# Fitting a nanobody to a DUF3224 protein

A tryptophan on a β-strand, with both hydrophobic and charged neighbours, marks this site on the DUF3224 domain-containing protein of Thermocrispum agreste. None of these nanobodies has been made or assayed; their structures and binding effects are all predictions.

Target: MTDNTLTVQTWDEHIVSGSKGTPRVAHAHATYEYAGLIEGASIADALLYYAETGDDGDSTSFALERIEGTVEGRKGSFIVRHEYRISAATHHVSSTFTVVPGSATGELTGMTGSGTTSGSSQTMNYTFEPVFG

Starting nanobody: EVQLVESGGGLVQPGGSLRLSCAASDYTFFFVGMGWYRQAPGKGREFVAAIKLNGDADYADSVKGRFTISRDNSKNTVYLQMNSLRAEDTAVYYCAAKPAMTPDYDYWGQGTQVTVSS

Modelled complex:
């Protein structure tokens, strides 16, 4: 069985409003590679909130991610929305995500679903429960 | 707790070379950016070079063509090859690193001295 993983391929992040040491907003543009239930590649863009003293467990940060590949062997693309939680103590990052309604294409048309991501390394674990249309 | 440890500094004559290394204490902890800064006596800390996860590098104008940054992601290590060294390169060199979804470069080494002198 192939574990459900996603691996960070690129990560470009910069502050877009505010400055270090103040409450501020950053934008991250990232690419990932998926294995397991989802196989393929994705591009994600996140808006990240940093409190004055750094990150905390706040779910304010979010991303949209477009994934292209297969889900249980069905080929297509879909968009998910992530809401993030970051543990400052462990540098562990997790998200919950949902499929944006109407975004799935190809053999995935009509798919909905939700999942989670978690980890602190370049390769993170995910869960995903698809509901096919 | 992740720590950055620099090595490779020393005394070198003008025109010489040094190679700095910086290793993270936890190989499983992942940085999306790593870089080098330096601080000469009586001056502020200045950017030298940075390298992204994908290998794209950026350099201060004063070191372009002479310094090369590289990284080995499997060892969580960044290197700075310094060639054609000049007296003005004398400084303490600091390694810096940035995890994903964190503020700017928040991890710093304690520094390694580079002295360029006859």

Numbering runs sequentially along each chain, not by an antibody scheme. Every substitution is in the binder, and each mutant is built from and compared with the working design, the best one so far.

## V32T

What happens when threonine replaces this CDR1 valine?

Result: The substitution is predicted to be harmful. V32 rests against target W11, whereas the mutant has no reliable placement on the target. Threonine is similar in size, so its added polarity may be the problem in this setting.

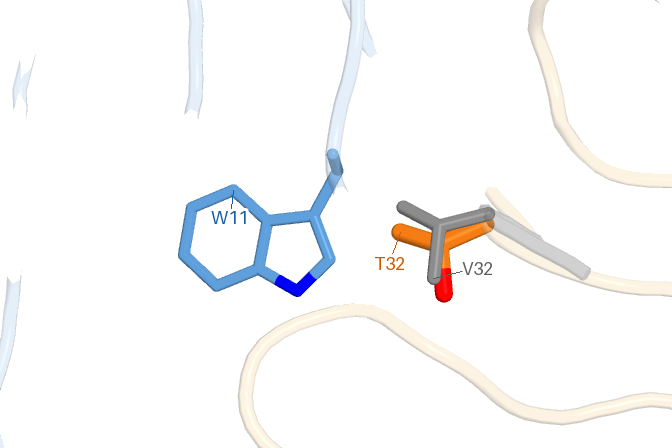
V32T near target W11, with the old side chain gray, the new one orange and target residues blue. Each close-up shows one of several predicted models, with close polar atoms joined by dashes; the text follows the consensus of the predictions, so the two can differ.

## N54L/K98Y

How does the binder fare with leucine in CDR2 and tyrosine in CDR3?

Result: Together they are predicted to be harmful. Binder N54 lies against target T10, and K98 forms a salt bridge with target E13. Tyrosine cannot supply that charge, but the mutant's position is uncertain, and neither substitution can be blamed alone.

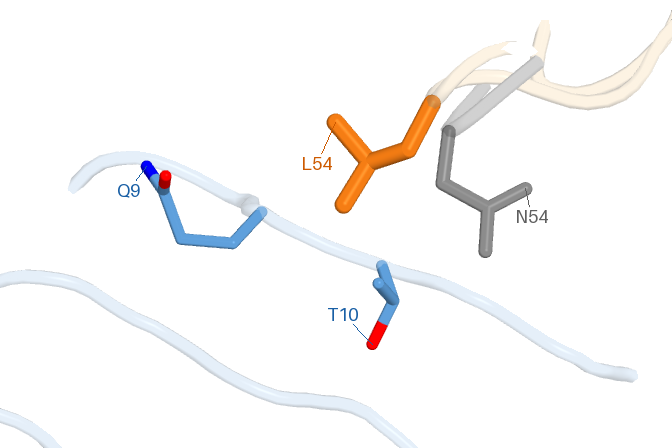
N54L beside target Q9 and T10.

## D106S

Does removing this CDR3 charge matter?

Result: The change is predicted to be harmless but brings no gain, so it is not kept. D106 has no steady partner here. Serine grazes target H91, and binder T102 gains contact with that histidine.

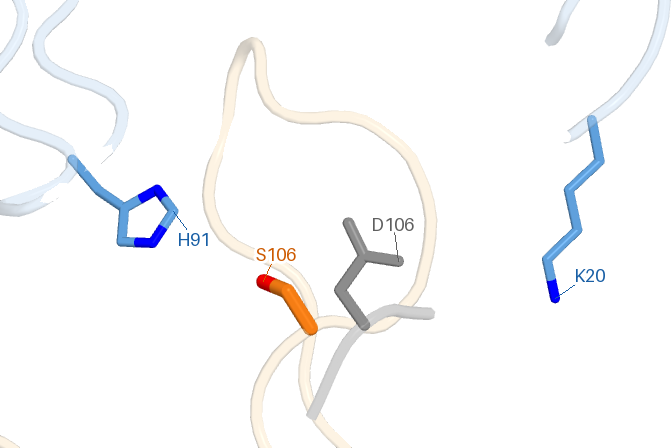
D106S with target K20 and H91.

## M101E

What follows when this CDR3 methionine becomes glutamate?

Result: Glutamate is predicted to be very harmful. M101 nestles among target W11, L48, Y84, I86 and V93, and the mutant finds no convincing bound arrangement. Burying a charge in this hydrophobic pocket is probably costly.

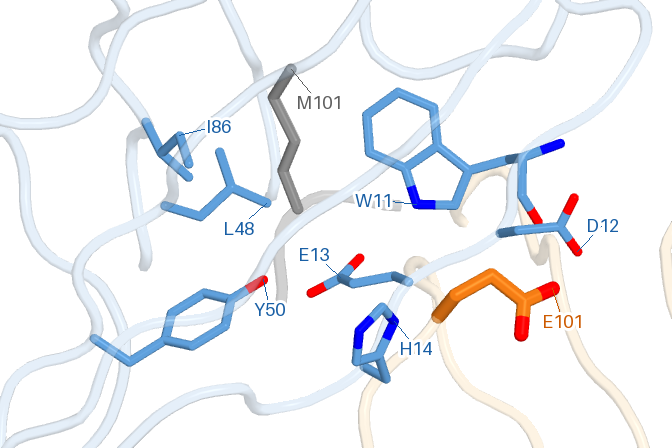
M101E laid onto the earlier pose, with target W11, L48, Y50 and I86.

## F30Y

What does a hydroxyl on this CDR1 ring do?

Result: The addition is predicted to be harmful. F30 fits against target V8, S121 and Q122. The hydroxyl may crowd that spot or lack a partner, though the mutant's structure is too uncertain to tell.

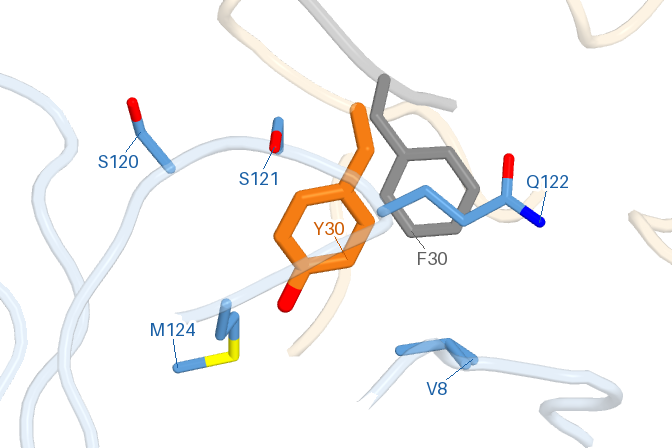
F30Y near target V8, S121 and Q122.

## T28H/L53S/P103Y

What comes of changing a residue in each CDR?

Result: The combination is predicted to be strongly harmful. Beforehand, binder T28 skims target S120 and S121, L53 meets target V8 and T10, and P103 meets target R24 and Y50. Afterwards, no dependable complex emerges. Losing leucine's nonpolar surface or proline's rigidity could contribute.

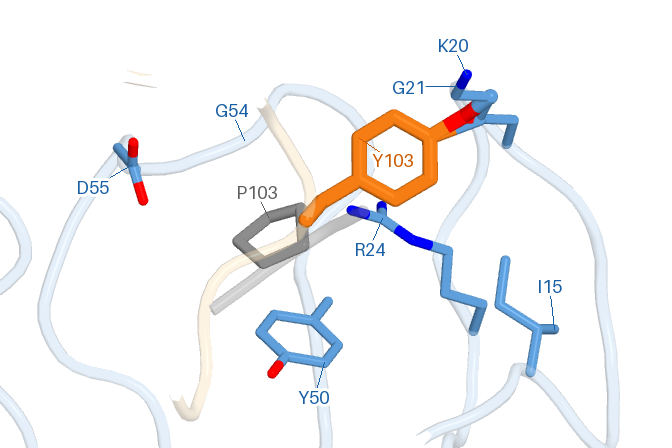
P103Y with target I15, K20, R24 and Y50.

## F30E/M101I

How do glutamate in CDR1 and isoleucine in CDR3 perform together?

Result: This pair is predicted to be very harmful, and the mutant cannot be placed with confidence. A charge replaces the ring beside target V8, S121 and Q122, while a branched side chain replaces the flexible methionine in the pocket. Either might spoil the fit.

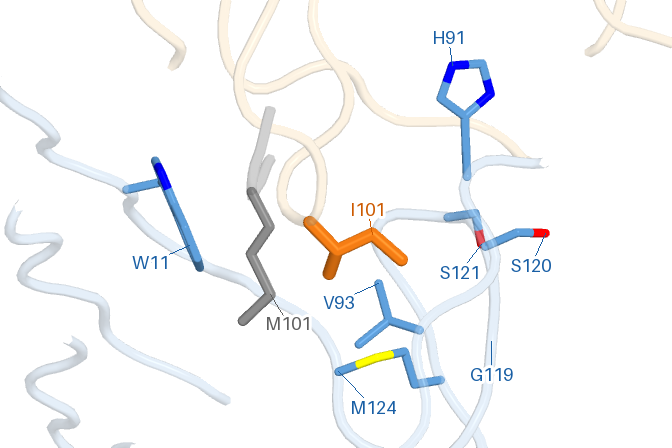
M101I with target W11, H91, V93 and M124.

## M101F/T102N

What about phenylalanine and asparagine side by side in CDR3?

Result: Predicted to be helpful, this mutant becomes the working design. F101 contacts target W11, L48, I86 and V93, giving up methionine's contact with target Y84 but adding a backbone hydrogen bond to target E13. N102 loses threonine's backbone hydrogen bond to target Y50 and only brushes that residue and E13. A rigid aromatic ring plausibly suits the pocket, although its effect is not isolated.

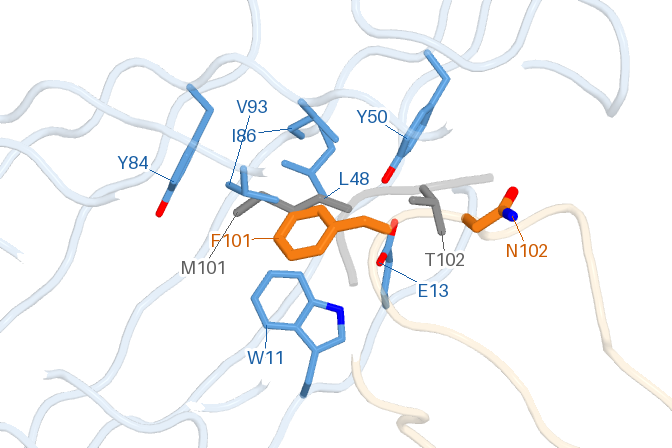
M101F/T102N among target W11, E13, L48, Y50, I86 and V93.

## F29I/F101E/P103E

What is the effect of isoleucine in CDR1 with two glutamates in CDR3?

Result: The set is predicted to be severely harmful. In the working design, F29 touches target H91, F101 occupies the pocket, and P103 lies against target I15 and Y50. The mutant has no trustworthy placement. As with M101E, charge in the pocket is a likely contributor.

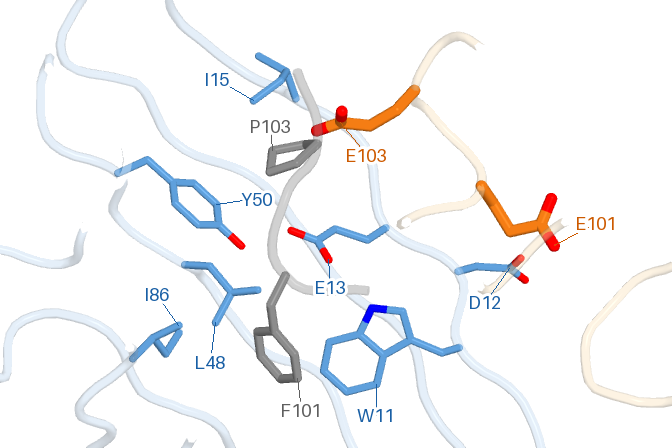
F101E/P103E laid onto the earlier pose, with target W11, I15, L48 and Y50.

## D104Q

How does a longer, neutral side chain fare at this CDR3 position?

Result: Glutamine is predicted to be harmful. D104 sits against target K20, while Q104 makes only glancing contact with target R24, Y50, A51, G54 and D55. The binder shifts: K98 gains a salt bridge to target E13, but F101 loses its backbone bond there and P103 leaves target I15. Aspartate's charge may help position the loop near the lysine.

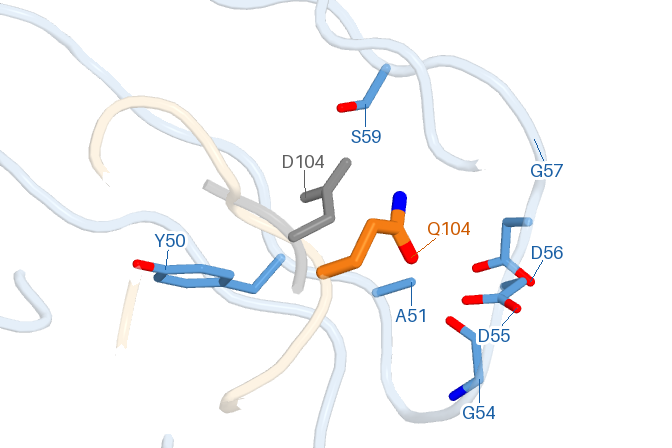
D104Q near target Y50, A51, G54 and D55, with the old binder laid onto the new pose.

## T28V

Does swapping this CDR1 hydroxyl for a methyl group matter?

Result: Valine is predicted to be harmless, leaving the design about level, and is not adopted. T28 grazes target S120 and S121; V28 grazes only S120, which binder Y27 now also contacts.

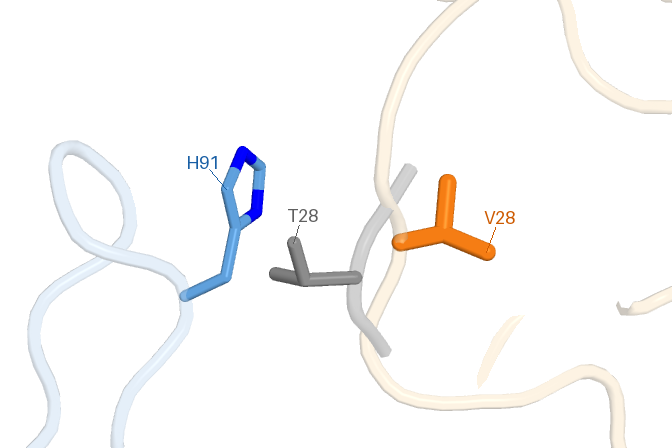
T28V and target H91, with the old binder laid onto the new pose.

## T28L

What does the larger leucine do at the same position?

Result: It too is predicted to be harmless without helping, so threonine stays. L28 trades light contact with the target serines for packing against target H91. A new contact need not mean a better design.

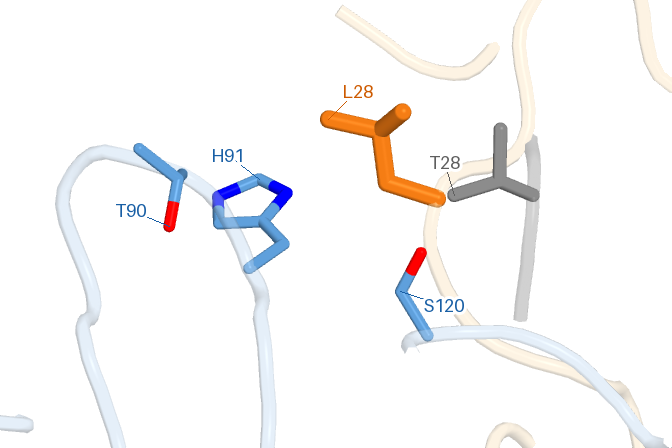
T28L beside target T90, H91 and S120.

## A100F

What happens when this CDR3 alanine gains an aromatic ring?

Result: The substitution is predicted to be very helpful and joins the working design. Alanine reaches only target W11, while phenylalanine also reaches target V8 and M124. Covering more nonpolar surface apparently outweighs the loss of binder F101's backbone hydrogen bond to target E13.

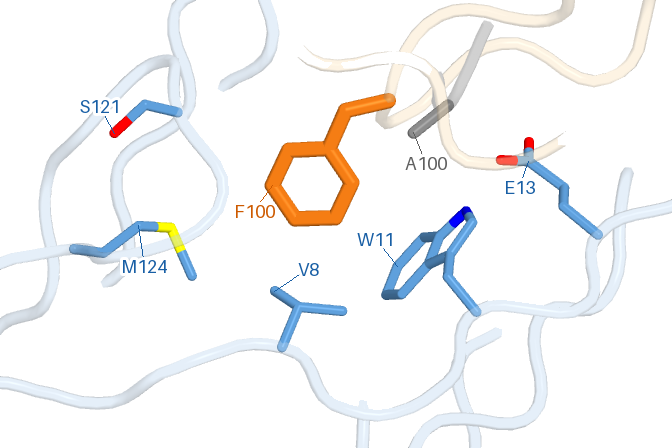
A100F among target V8, W11 and M124.

## F30L/F100W/F101L

How do other hydrophobic residues compare with these CDR1 and CDR3 phenylalanines?

Result: Collectively, they are predicted to be very harmful. L30 keeps target Q122 but loses V8 and S121. W100 keeps target W11 and M124 and exchanges V8 for V93. L101 retains target W11 and I86, losing L48, Y84, V93 and the backbone hydrogen bond that F101 by now makes to target Y50.

Binder K98 and N102 also lose hydrogen bonds to target E13, and P99 leaves target H91, although D104 gains a backbone bond to target K20. The leucines may underfill their sites, but tryptophan's share is unknown.

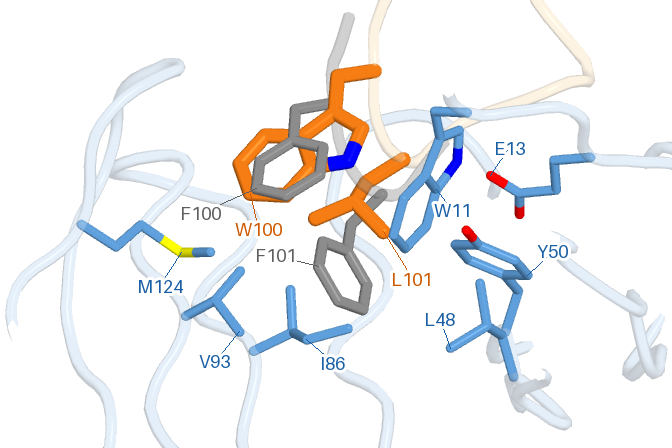
F100W/F101L with target W11, L48, I86, V93 and M124.

## V32T/G33E/P99G

What results from threonine and glutamate in CDR1 with glycine in CDR3?

Result: The trio is predicted to be helpful and is carried forward. T32 keeps valine's contact with target W11, position 33 has no steady partner before or after, and G99 gives up proline's contact with target H91. Binder E1, in the framework, replaces Y107 in hydrogen bonding to that histidine. These contacts do not explain the gain. Since V32T alone is predicted to harm the starting design, its effect either depends on context or is outweighed here.

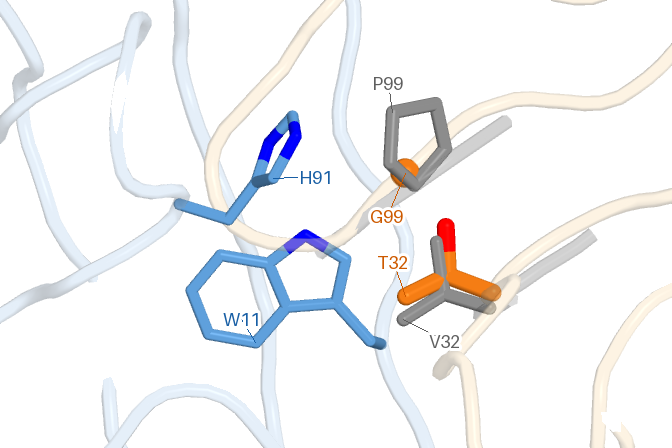
V32T/P99G with target W11 and H91.

## The final design

The best design carries V32T/G33E/P99G/A100F/M101F/T102N. It is predicted to be far better than the start, with a confidently modelled interface.

Final nanobody: EVQLVESGGGLVQPGGSLRLSCAASDYTFFFTEMGWYRQAPGKGREFVAAIKLNGDADYADSVKGRFTISRDNSKNTVYLQMNSLRAEDTAVYYCAAKGFFNPDYDYWGQGTQVTVSS

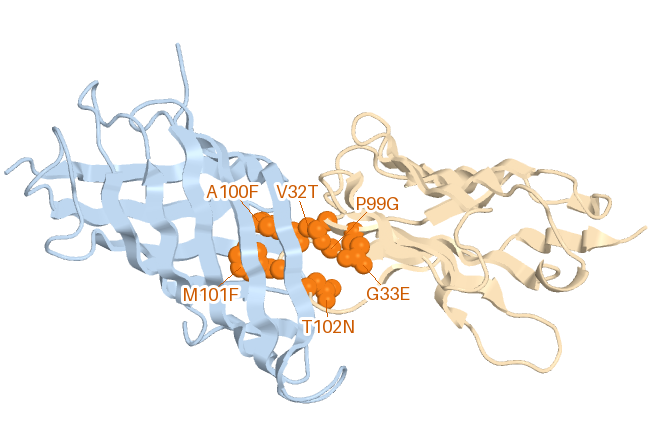
The final complex, with the target pale blue, the binder pale orange and side chains that differ from the start as orange spheres.

## What this target wants

The predictions favor phenylalanines at binder positions 100 and 101, both against target W11. The first extends to target V8 and M124 and has the clearest individual support; the second fills the pocket lined by target L48, Y84, I86 and V93. They also favor keeping binder F30 against target V8, S121 and Q122, with further nonpolar contact from binder F29, L53 and P103.

Around this core, the model places polar partners: binder K52 pairs with target D12, K98 and N102 hydrogen bond to target E13, and D104 and D106 form salt bridges with target R24 and K20, respectively. Binder position 28 tolerates valine or leucine, and 106 tolerates serine in the starting design.

The predictions argue against negative charge at binder position 101, tyrosine at 30 and glutamine at 104. Combinations that put smaller aliphatic side chains at 30 and 101 also fare poorly, suggesting that this site needs the matching shape as well as hydrophobicity.